The target is the molybdopterin synthase sulfur carrier subunit from Saprolegniaceae.

Target sequence: MVVVVKVLYFAAAREMVGRREESLELQPTNEDERVTTETLRRILCEKYPRAAQYLKDITIAINLEYVAEGDVREIAHGDEVALIPPISGG

Starting nanobody, numbered sequentially along the chain: QVQLQESGGGLVQPGGSLRLSCAASGFTSKYDEYSWVRQAPGEGREWVSSILTYFGAPWYADSVKGRFTIARDNVKNTLYLLMDSLKSDDTAVYYCAKDDVYSESLEYDYWGQGTQVTVSS

In silico complex, binder last:
């Protein structure tokens, strides 16, 4: 089964990508691998190479839950994934 | 439908402070992004600050960072911009704006009428 997610872009991520949201099909490198946040980062960096340095480490939230820095989370079909740039101030 | 109404503008001396308010009504979402945008006479619109309300994630333009604070009162559904250390080049009409994350347009979906801020000695 193909994993498709809704990716939501905020602030500078939206400006760099040029859209607010998209449905994105995720395929792991190997068919035996689970689809994870690493899969997502790779596909995003391939799709948006000019933003890759920004997107590879951007903060991710899955279904309104932050993914801790350095964590790898499994992604399920139908998940909503928010890309949240570093906050300024606060 | 979504309606935004700004208030709190006025005349203030350099170095002074003001708090702008934006009352929001209508449909809301957990992915709502609210923004303050200003326009000085004869100039284009300049983004000032934004906030993702559910996550509490604020962003600021470099020109206001450290002087302005964006906040939202979820109970009152009101957006604030606390402006400190005001300078003459902060003089502008300040607009509250809202994005619908599911909109295909990159322009802000909803705008208020604006409130005038004048910083003059």
């Amino acid at each position: 089964m193909v994993v498709v997610v809704k990716v939501l872009y905020f602030a500078a991520a939206r400006e760099m990508v040029g859209r607010r949201e998209e449905s994105l099909e995720l395929q792991p490198t190997n068919e035996d691998e689970r689809v994870t946040t690493e899969t997502l980062r790779r596909i995003l960096c391939e799709k948006y190479p000019r933003a890759a340095q920004y997107l590879k480490d951007i903060t991710i939230a899955i279904n309104l839950e932050y993914v801790a820095e350095g964590d790898v989370r499994e992604i399920a079909h139908g998940d909503e994934v928010a890309l949240i740039p570093p906050i300024s101030g606060g | 439908q979504v309606q935004l109404q700004e208030s709190g503008g006025g005349l203030v001396q350099p170095g002074g402070s003001l708090r702008l308010s934006c009352a929001a009504s209508g449909f809301t979402s957990k992915y709502d992004e609210y923004s303050w945008v200003r326009q000085a006479p004869g100039e284009g619109r300049e983004w000032v600050s934004s906030i993702l309300t559910y996550f509490g994630a604020p962003w600021y333009a470099d020109s206001v960072k450290g002087r302005f604070t964006i906040a939202r009162d979820n109970v009152k559904n009101t957006l604030y911009l606390l402006m400190d250390s005001l300078k003459s080049d902060d003089t502008a009409v300040y607009y509250c704006a809202k994005d619908d994350v599911y909109s295909e347009s990159l322009e802000y979906d909803y705008w208020g009428q604006g409130t005038q801020v004048t910083v003059s000695s």

All structures and effects on binding here are computed, not measured, and reflect how a structure prediction model judges the interface.

## Phe55→Tyr

Phe55→Tyr, in the binder's CDR2, is predicted to be harmful relative to the starting design. The phenylalanine rests against a hydrophobic patch formed by target Ala61, Leu64, Tyr66 and Ile84. With tyrosine, the model cannot place the binder reliably. The added hydroxyl may be hard to accommodate among these largely nonpolar neighbors.

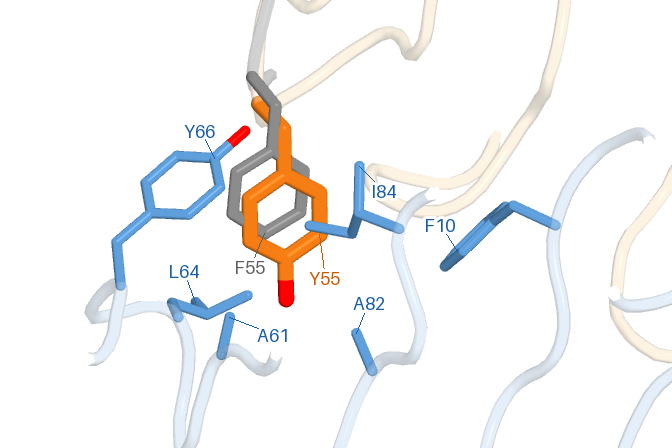
Phe55→Tyr, with the old side chain in gray, the new one in orange, and target residues including Leu64, Tyr66 and Ile84 in blue. Each close-up shows one of several predicted models, with close polar atoms joined by dashes; the text goes by what most predictions agree on, which may be fewer bonds.

## Trp59→Phe

The CDR2 variant Trp59→Phe ranks lower than the starting design. Tryptophan spans target Ala11, Ile84, Pro85 and Ile87 and hydrogen-bonds to the backbone of Pro86. Phenylalanine is smaller and its ring has no hydrogen-bond donor, which may be why no dependable complex emerges.

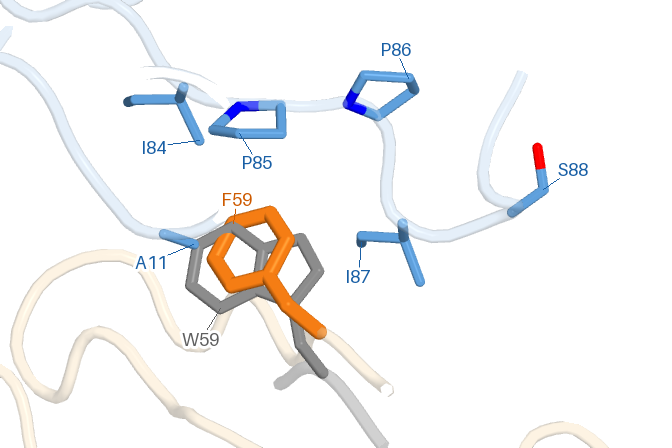
Trp59→Phe beside target Ala11 and the stretch from Ile84 to Ser88.

## Tyr102→Lys

In CDR3, Tyr102→Lys underperforms in silico, so the starting design remains the running best. The tyrosine hydrogen-bonds to target Glu80. Lysine could in principle pair with that acid, but the variant's placement is uncertain, suggesting that a complementary charge cannot stand in for the rigid ring and its hydroxyl.

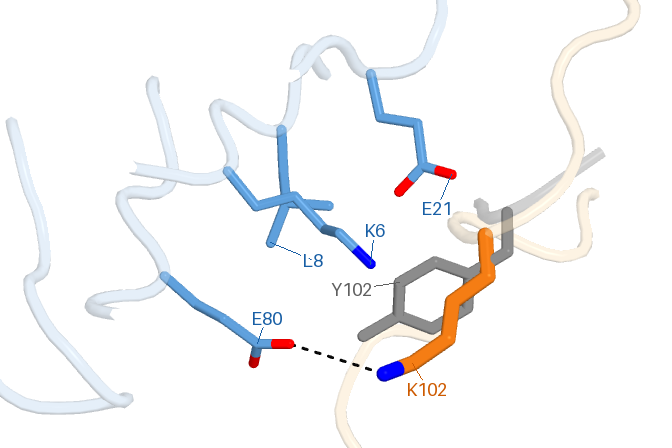
Tyr102→Lys with target Lys6, Leu8, Glu21 and Glu80.

## Asp99→Tyr

With Asp99→Tyr in CDR3, the modelled interface improves, and the variant becomes the running best. Aspartate forms salt bridges with target Arg14 and Arg20, while tyrosine gives these up and lies against both residues. Arginine's flat, charged tip and long aliphatic stem can both suit an aromatic ring, which may be worth more here than charge pairing.

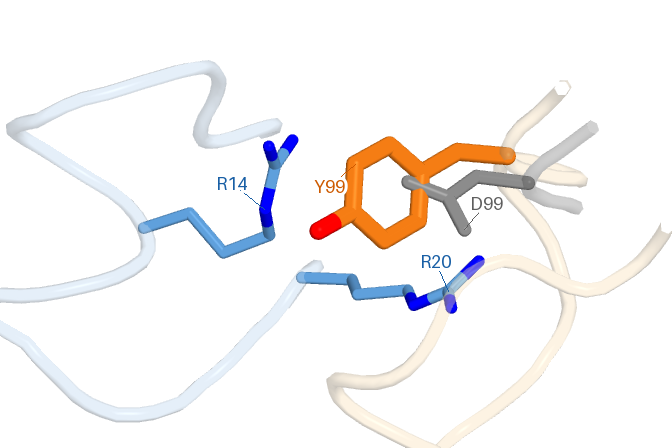
Asp99→Tyr with target Arg14 and Arg20.

## Ser103→Gly

Ser103→Gly, also in CDR3, is predicted to be beneficial and is carried forward alongside Tyr99. Serine only grazes target Arg20, and glycine makes similarly faint contact with Arg20 and Glu21. Next door, however, binder Tyr102 now settles against target Glu21. Glycine's backbone freedom may let the loop seat that neighbor better.

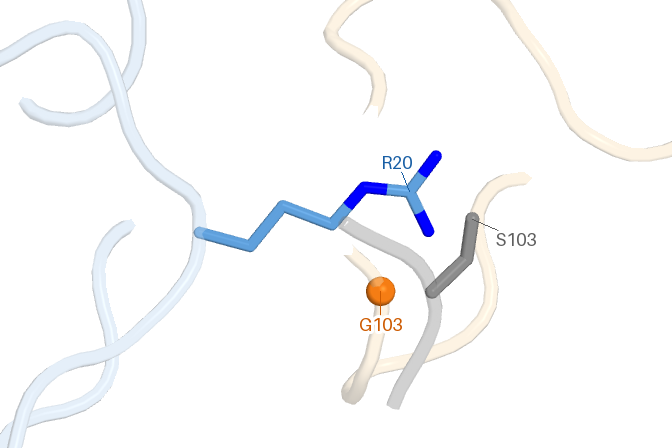
Ser103→Gly near target Arg20.

## Phe55→Ile

The Phe55→Ile variant ranks lower than the running best. Isoleucine keeps contact with target Tyr66 and Ile84 but loses Ala61 and Leu64. Elsewhere, binder Tyr31 loses its hydrogen bond to target Glu80, while binder Tyr102 gains contact with target Lys6. Hydrophobicity alone seems insufficient, as the branched side chain covers less of the patch than the ring.

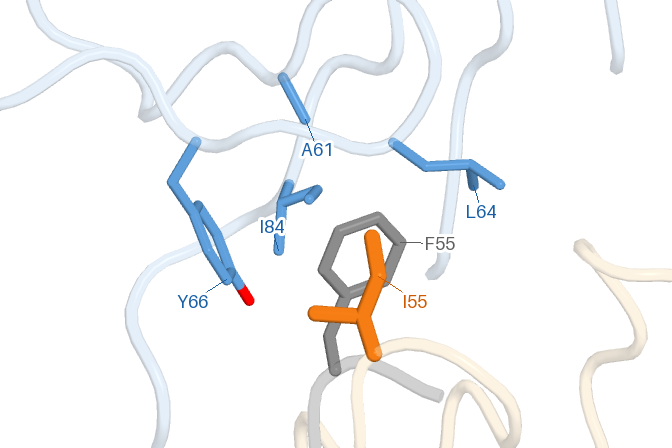
Phe55→Ile with target Ala61, Leu64, Tyr66 and Ile84.

## Asp109→Tyr

Asp109→Tyr in CDR3 is predicted to be strongly deleterious. It removes a salt bridge to target Arg20, and the model finds no convincing arrangement for the complex. The swap that helps at binder position 99 thus fails to transfer, perhaps because the arginine still needs an acidic partner nearby.

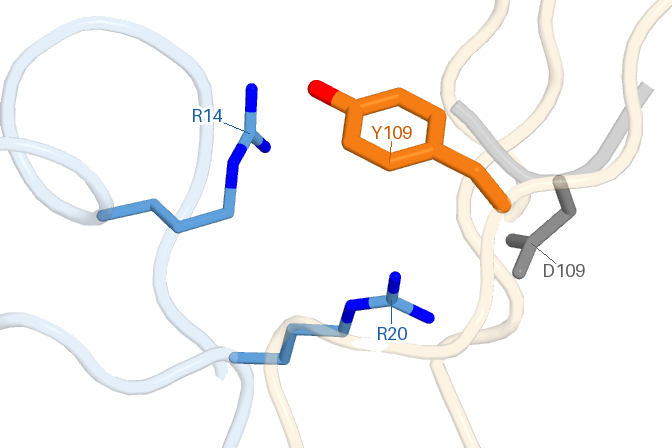
Asp109→Tyr with target Arg14 and Arg20.

## Tyr54→His

Tyr54→His in CDR2 is predicted to be neutral and is not kept. Both rings lean on target Leu64, and histidine adds a hydrogen bond to that residue's backbone. The extra bond brings no evident gain, possibly because it merely replaces one to water.

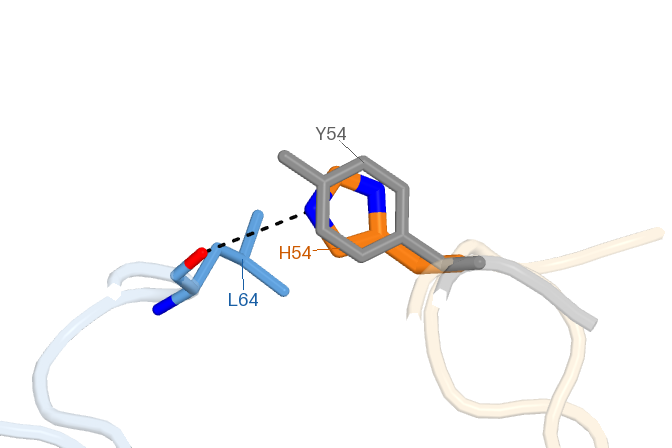
Tyr54→His beside target Leu64.

## Phe55→Ser

The modelled interface deteriorates with Phe55→Ser. Serine touches target Tyr66 and hydrogen-bonds to it, but gives up Ala61, Leu64 and Ile84. Together with the tyrosine and isoleucine variants, this suggests that the patch prefers a broad, fully nonpolar ring.

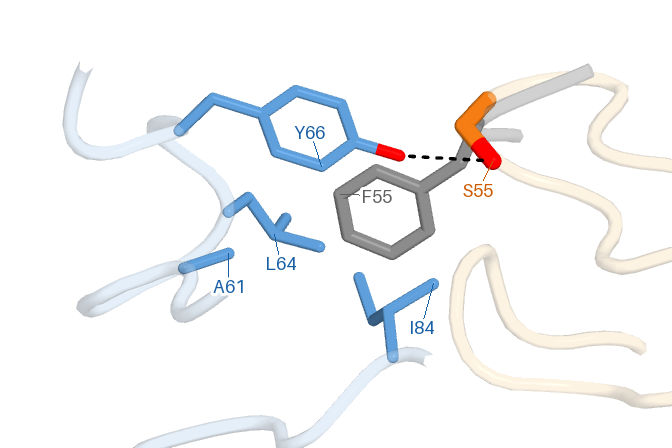
Phe55→Ser with target Ala61, Leu64, Tyr66 and Ile84.

## Tyr99→Pro

Tyr99→Pro ranks far lower than the running best. Where tyrosine lies against target Arg14 and Arg20, proline only brushes Arg20, and a new contact between binder Tyr102 and target Leu8 does not compensate. The lost packing is a likely cause, though proline may also constrain CDR3 unfavorably.

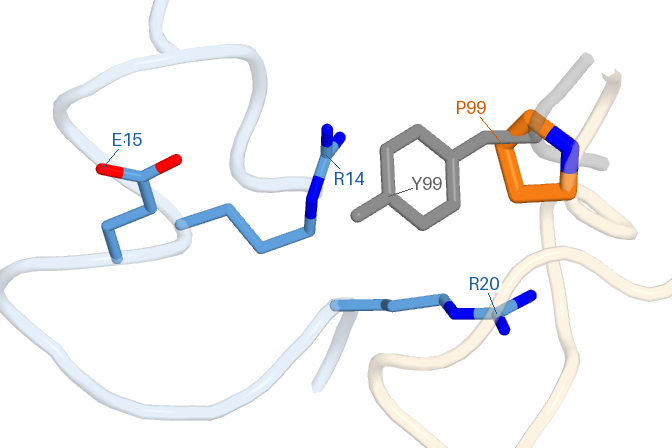
Tyr99→Pro with target Arg14, Glu15 and Arg20.

## Tyr99→Asp

Tyr99→Asp, which restores the starting residue, is predicted to be very harmful. The ring that meets target Arg14 and Arg20 is gone, and the binder no longer docks with any certainty. This supports a preference for tyrosine, although the contacts do not explain why aspartate gives a defined complex with binder Ser103 and an uncertain one with Gly103.

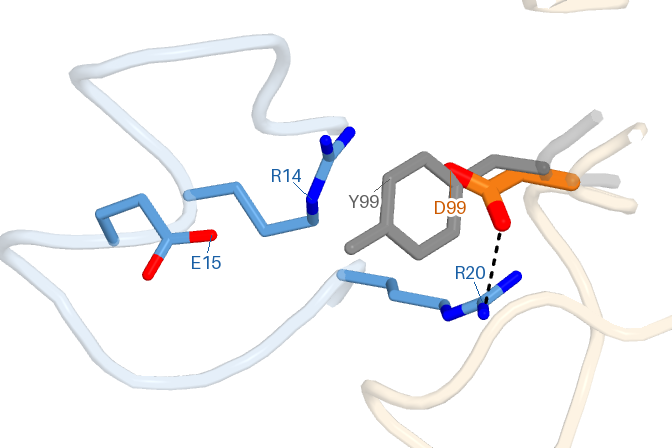
Tyr99→Asp with target Arg14, Glu15 and Arg20.

## Leu52→Tyr

The CDR2 substitution Leu52→Tyr underperforms badly in silico. Leucine nestles against target Phe10, Ile84 and Pro85, whereas the tyrosine variant yields no trustworthy structure. A longer, stiffer side chain with a polar tip probably does not fit this hydrophobic space.

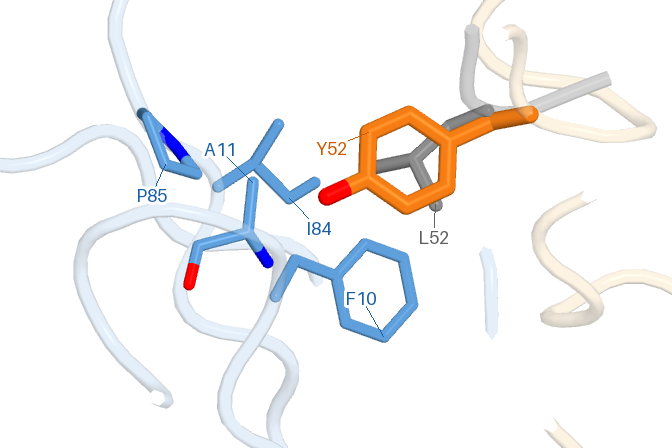
Leu52→Tyr with target Phe10, Ala11, Ile84 and Pro85.

## Tyr31→His

In CDR1, Tyr31→His is predicted to be harmless but no better, so tyrosine stays. Histidine preserves both the packing against target Leu8, Phe10 and Leu64 and the hydrogen bond to Glu80. Either ring apparently supplies what this spot needs: a flat surface with a hydrogen-bond donor.

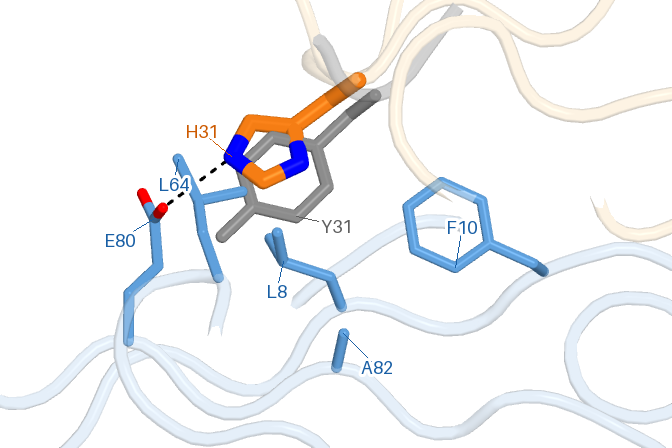
Tyr31→His with target Leu8, Phe10, Leu64 and Glu80.

## Pro58→Thr

With Pro58→Thr in CDR2, the modelled interface improves greatly, and the substitution joins Tyr99 and Gly103 in the running best. Proline's contact with target Ile87 gives way to a backbone-to-backbone hydrogen bond with target Ser88. Releasing the proline ring may help the two backbones align. However, the starting design makes such a bond even with proline, so the contacts do not fully explain so large a gain.

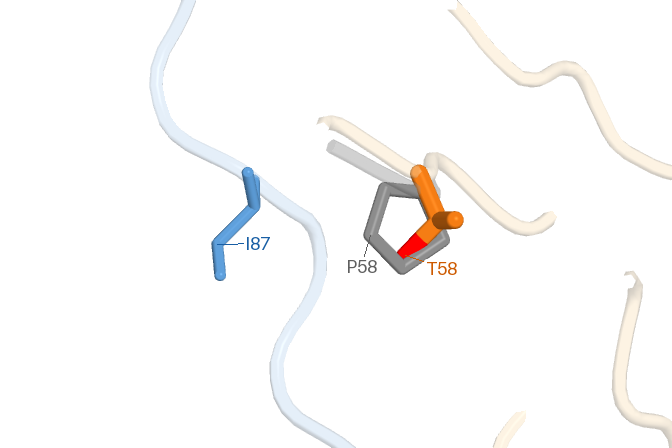
Pro58→Thr beside target Ile87.

## Tyr99→Glu

Tyr99→Glu ranks far lower than the new running best. Glutamate replaces the ring's packing with salt bridges to target Arg14 and Arg20. Meanwhile, binder Glu33 loses its hydrogen bond to the backbone of target Ala11, and binder Tyr102 loses contact with target Glu21. Both acids trail tyrosine here, suggesting that covering the arginines matters more than matching their charge.

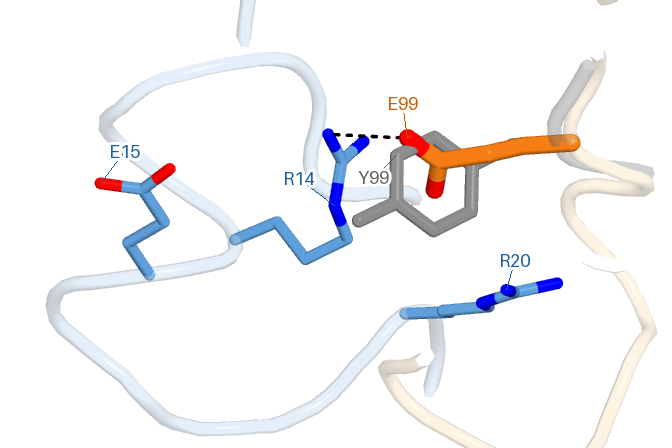
Tyr99→Glu with target Arg14, Glu15 and Arg20.

## Val101→Gln

Val101→Gln in CDR3 is predicted to be neutral, and valine is retained. Valine sits against target Leu8, while glutamine only skims Leu8 and Glu80. A backbone hydrogen bond from binder Glu107 to target Arg20 also disappears. That these losses cost so little suggests neither contact is decisive.

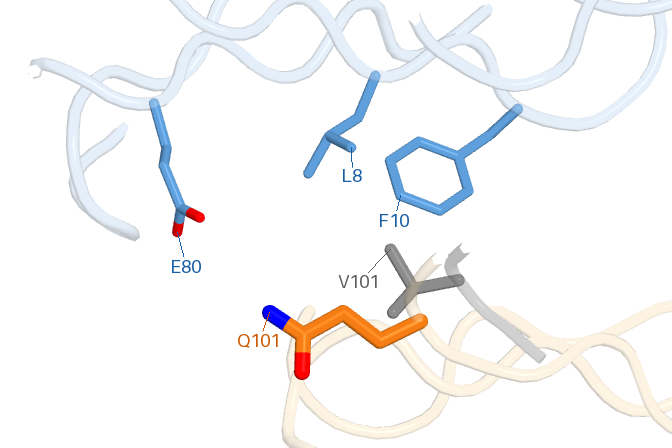
Val101→Gln with target Leu8, Phe10 and Glu80.

## The final design

The overall best combines Pro58→Thr + Asp99→Tyr + Ser103→Gly. It ranks far higher than the starting nanobody, and its interface is predicted with confidence.

Final sequence: QVQLQESGGGLVQPGGSLRLSCAASGFTSKYDEYSWVRQAPGEGREWVSSILTYFGATWYADSVKGRFTIARDNVKNTLYLLMDSLKSDDTAVYYCAKYDVYGESLEYDYWGQGTQVTVSS

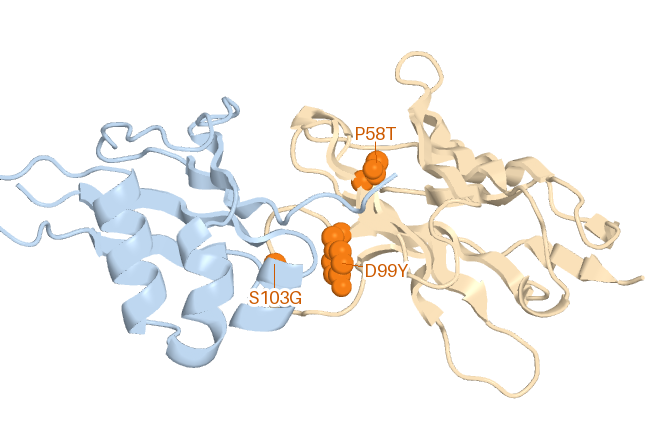
The final complex, with the target in pale blue, the binder in pale orange, and the substitutions Pro58→Thr + Asp99→Tyr + Ser103→Gly as orange spheres.

## What this target wants

The predictions favor a closely fitted hydrophobic CDR2. Binder Leu52 meets target Phe10 and Ile84, binder Phe55 covers the patch around target Leu64 and Tyr66, and binder Trp59 combines broad packing with hydrogen bonds to the backbone of target Pro85 and Pro86. At binder position 58, which pairs with the backbone of target Ser88, threonine is much preferred to proline.

Around target Arg14 and Arg20, the predictions favor a mix of ring and charge: binder Tyr99 lies against both, while binder Glu33 and Asp109 supply salt bridges. Target Glu80 accepts hydrogen bonds from binder Tyr102, apparently best seated with glycine at 103, and from tyrosine or histidine at 31. The binder also tolerates histidine at 54 and glutamine at 101.

The binder substitutions to avoid most, by these predictions, are an acid or proline at 99 and tyrosine at 52 or 109. Also disfavored are a smaller or more polar side chain at 55, phenylalanine at 59 and lysine at 102.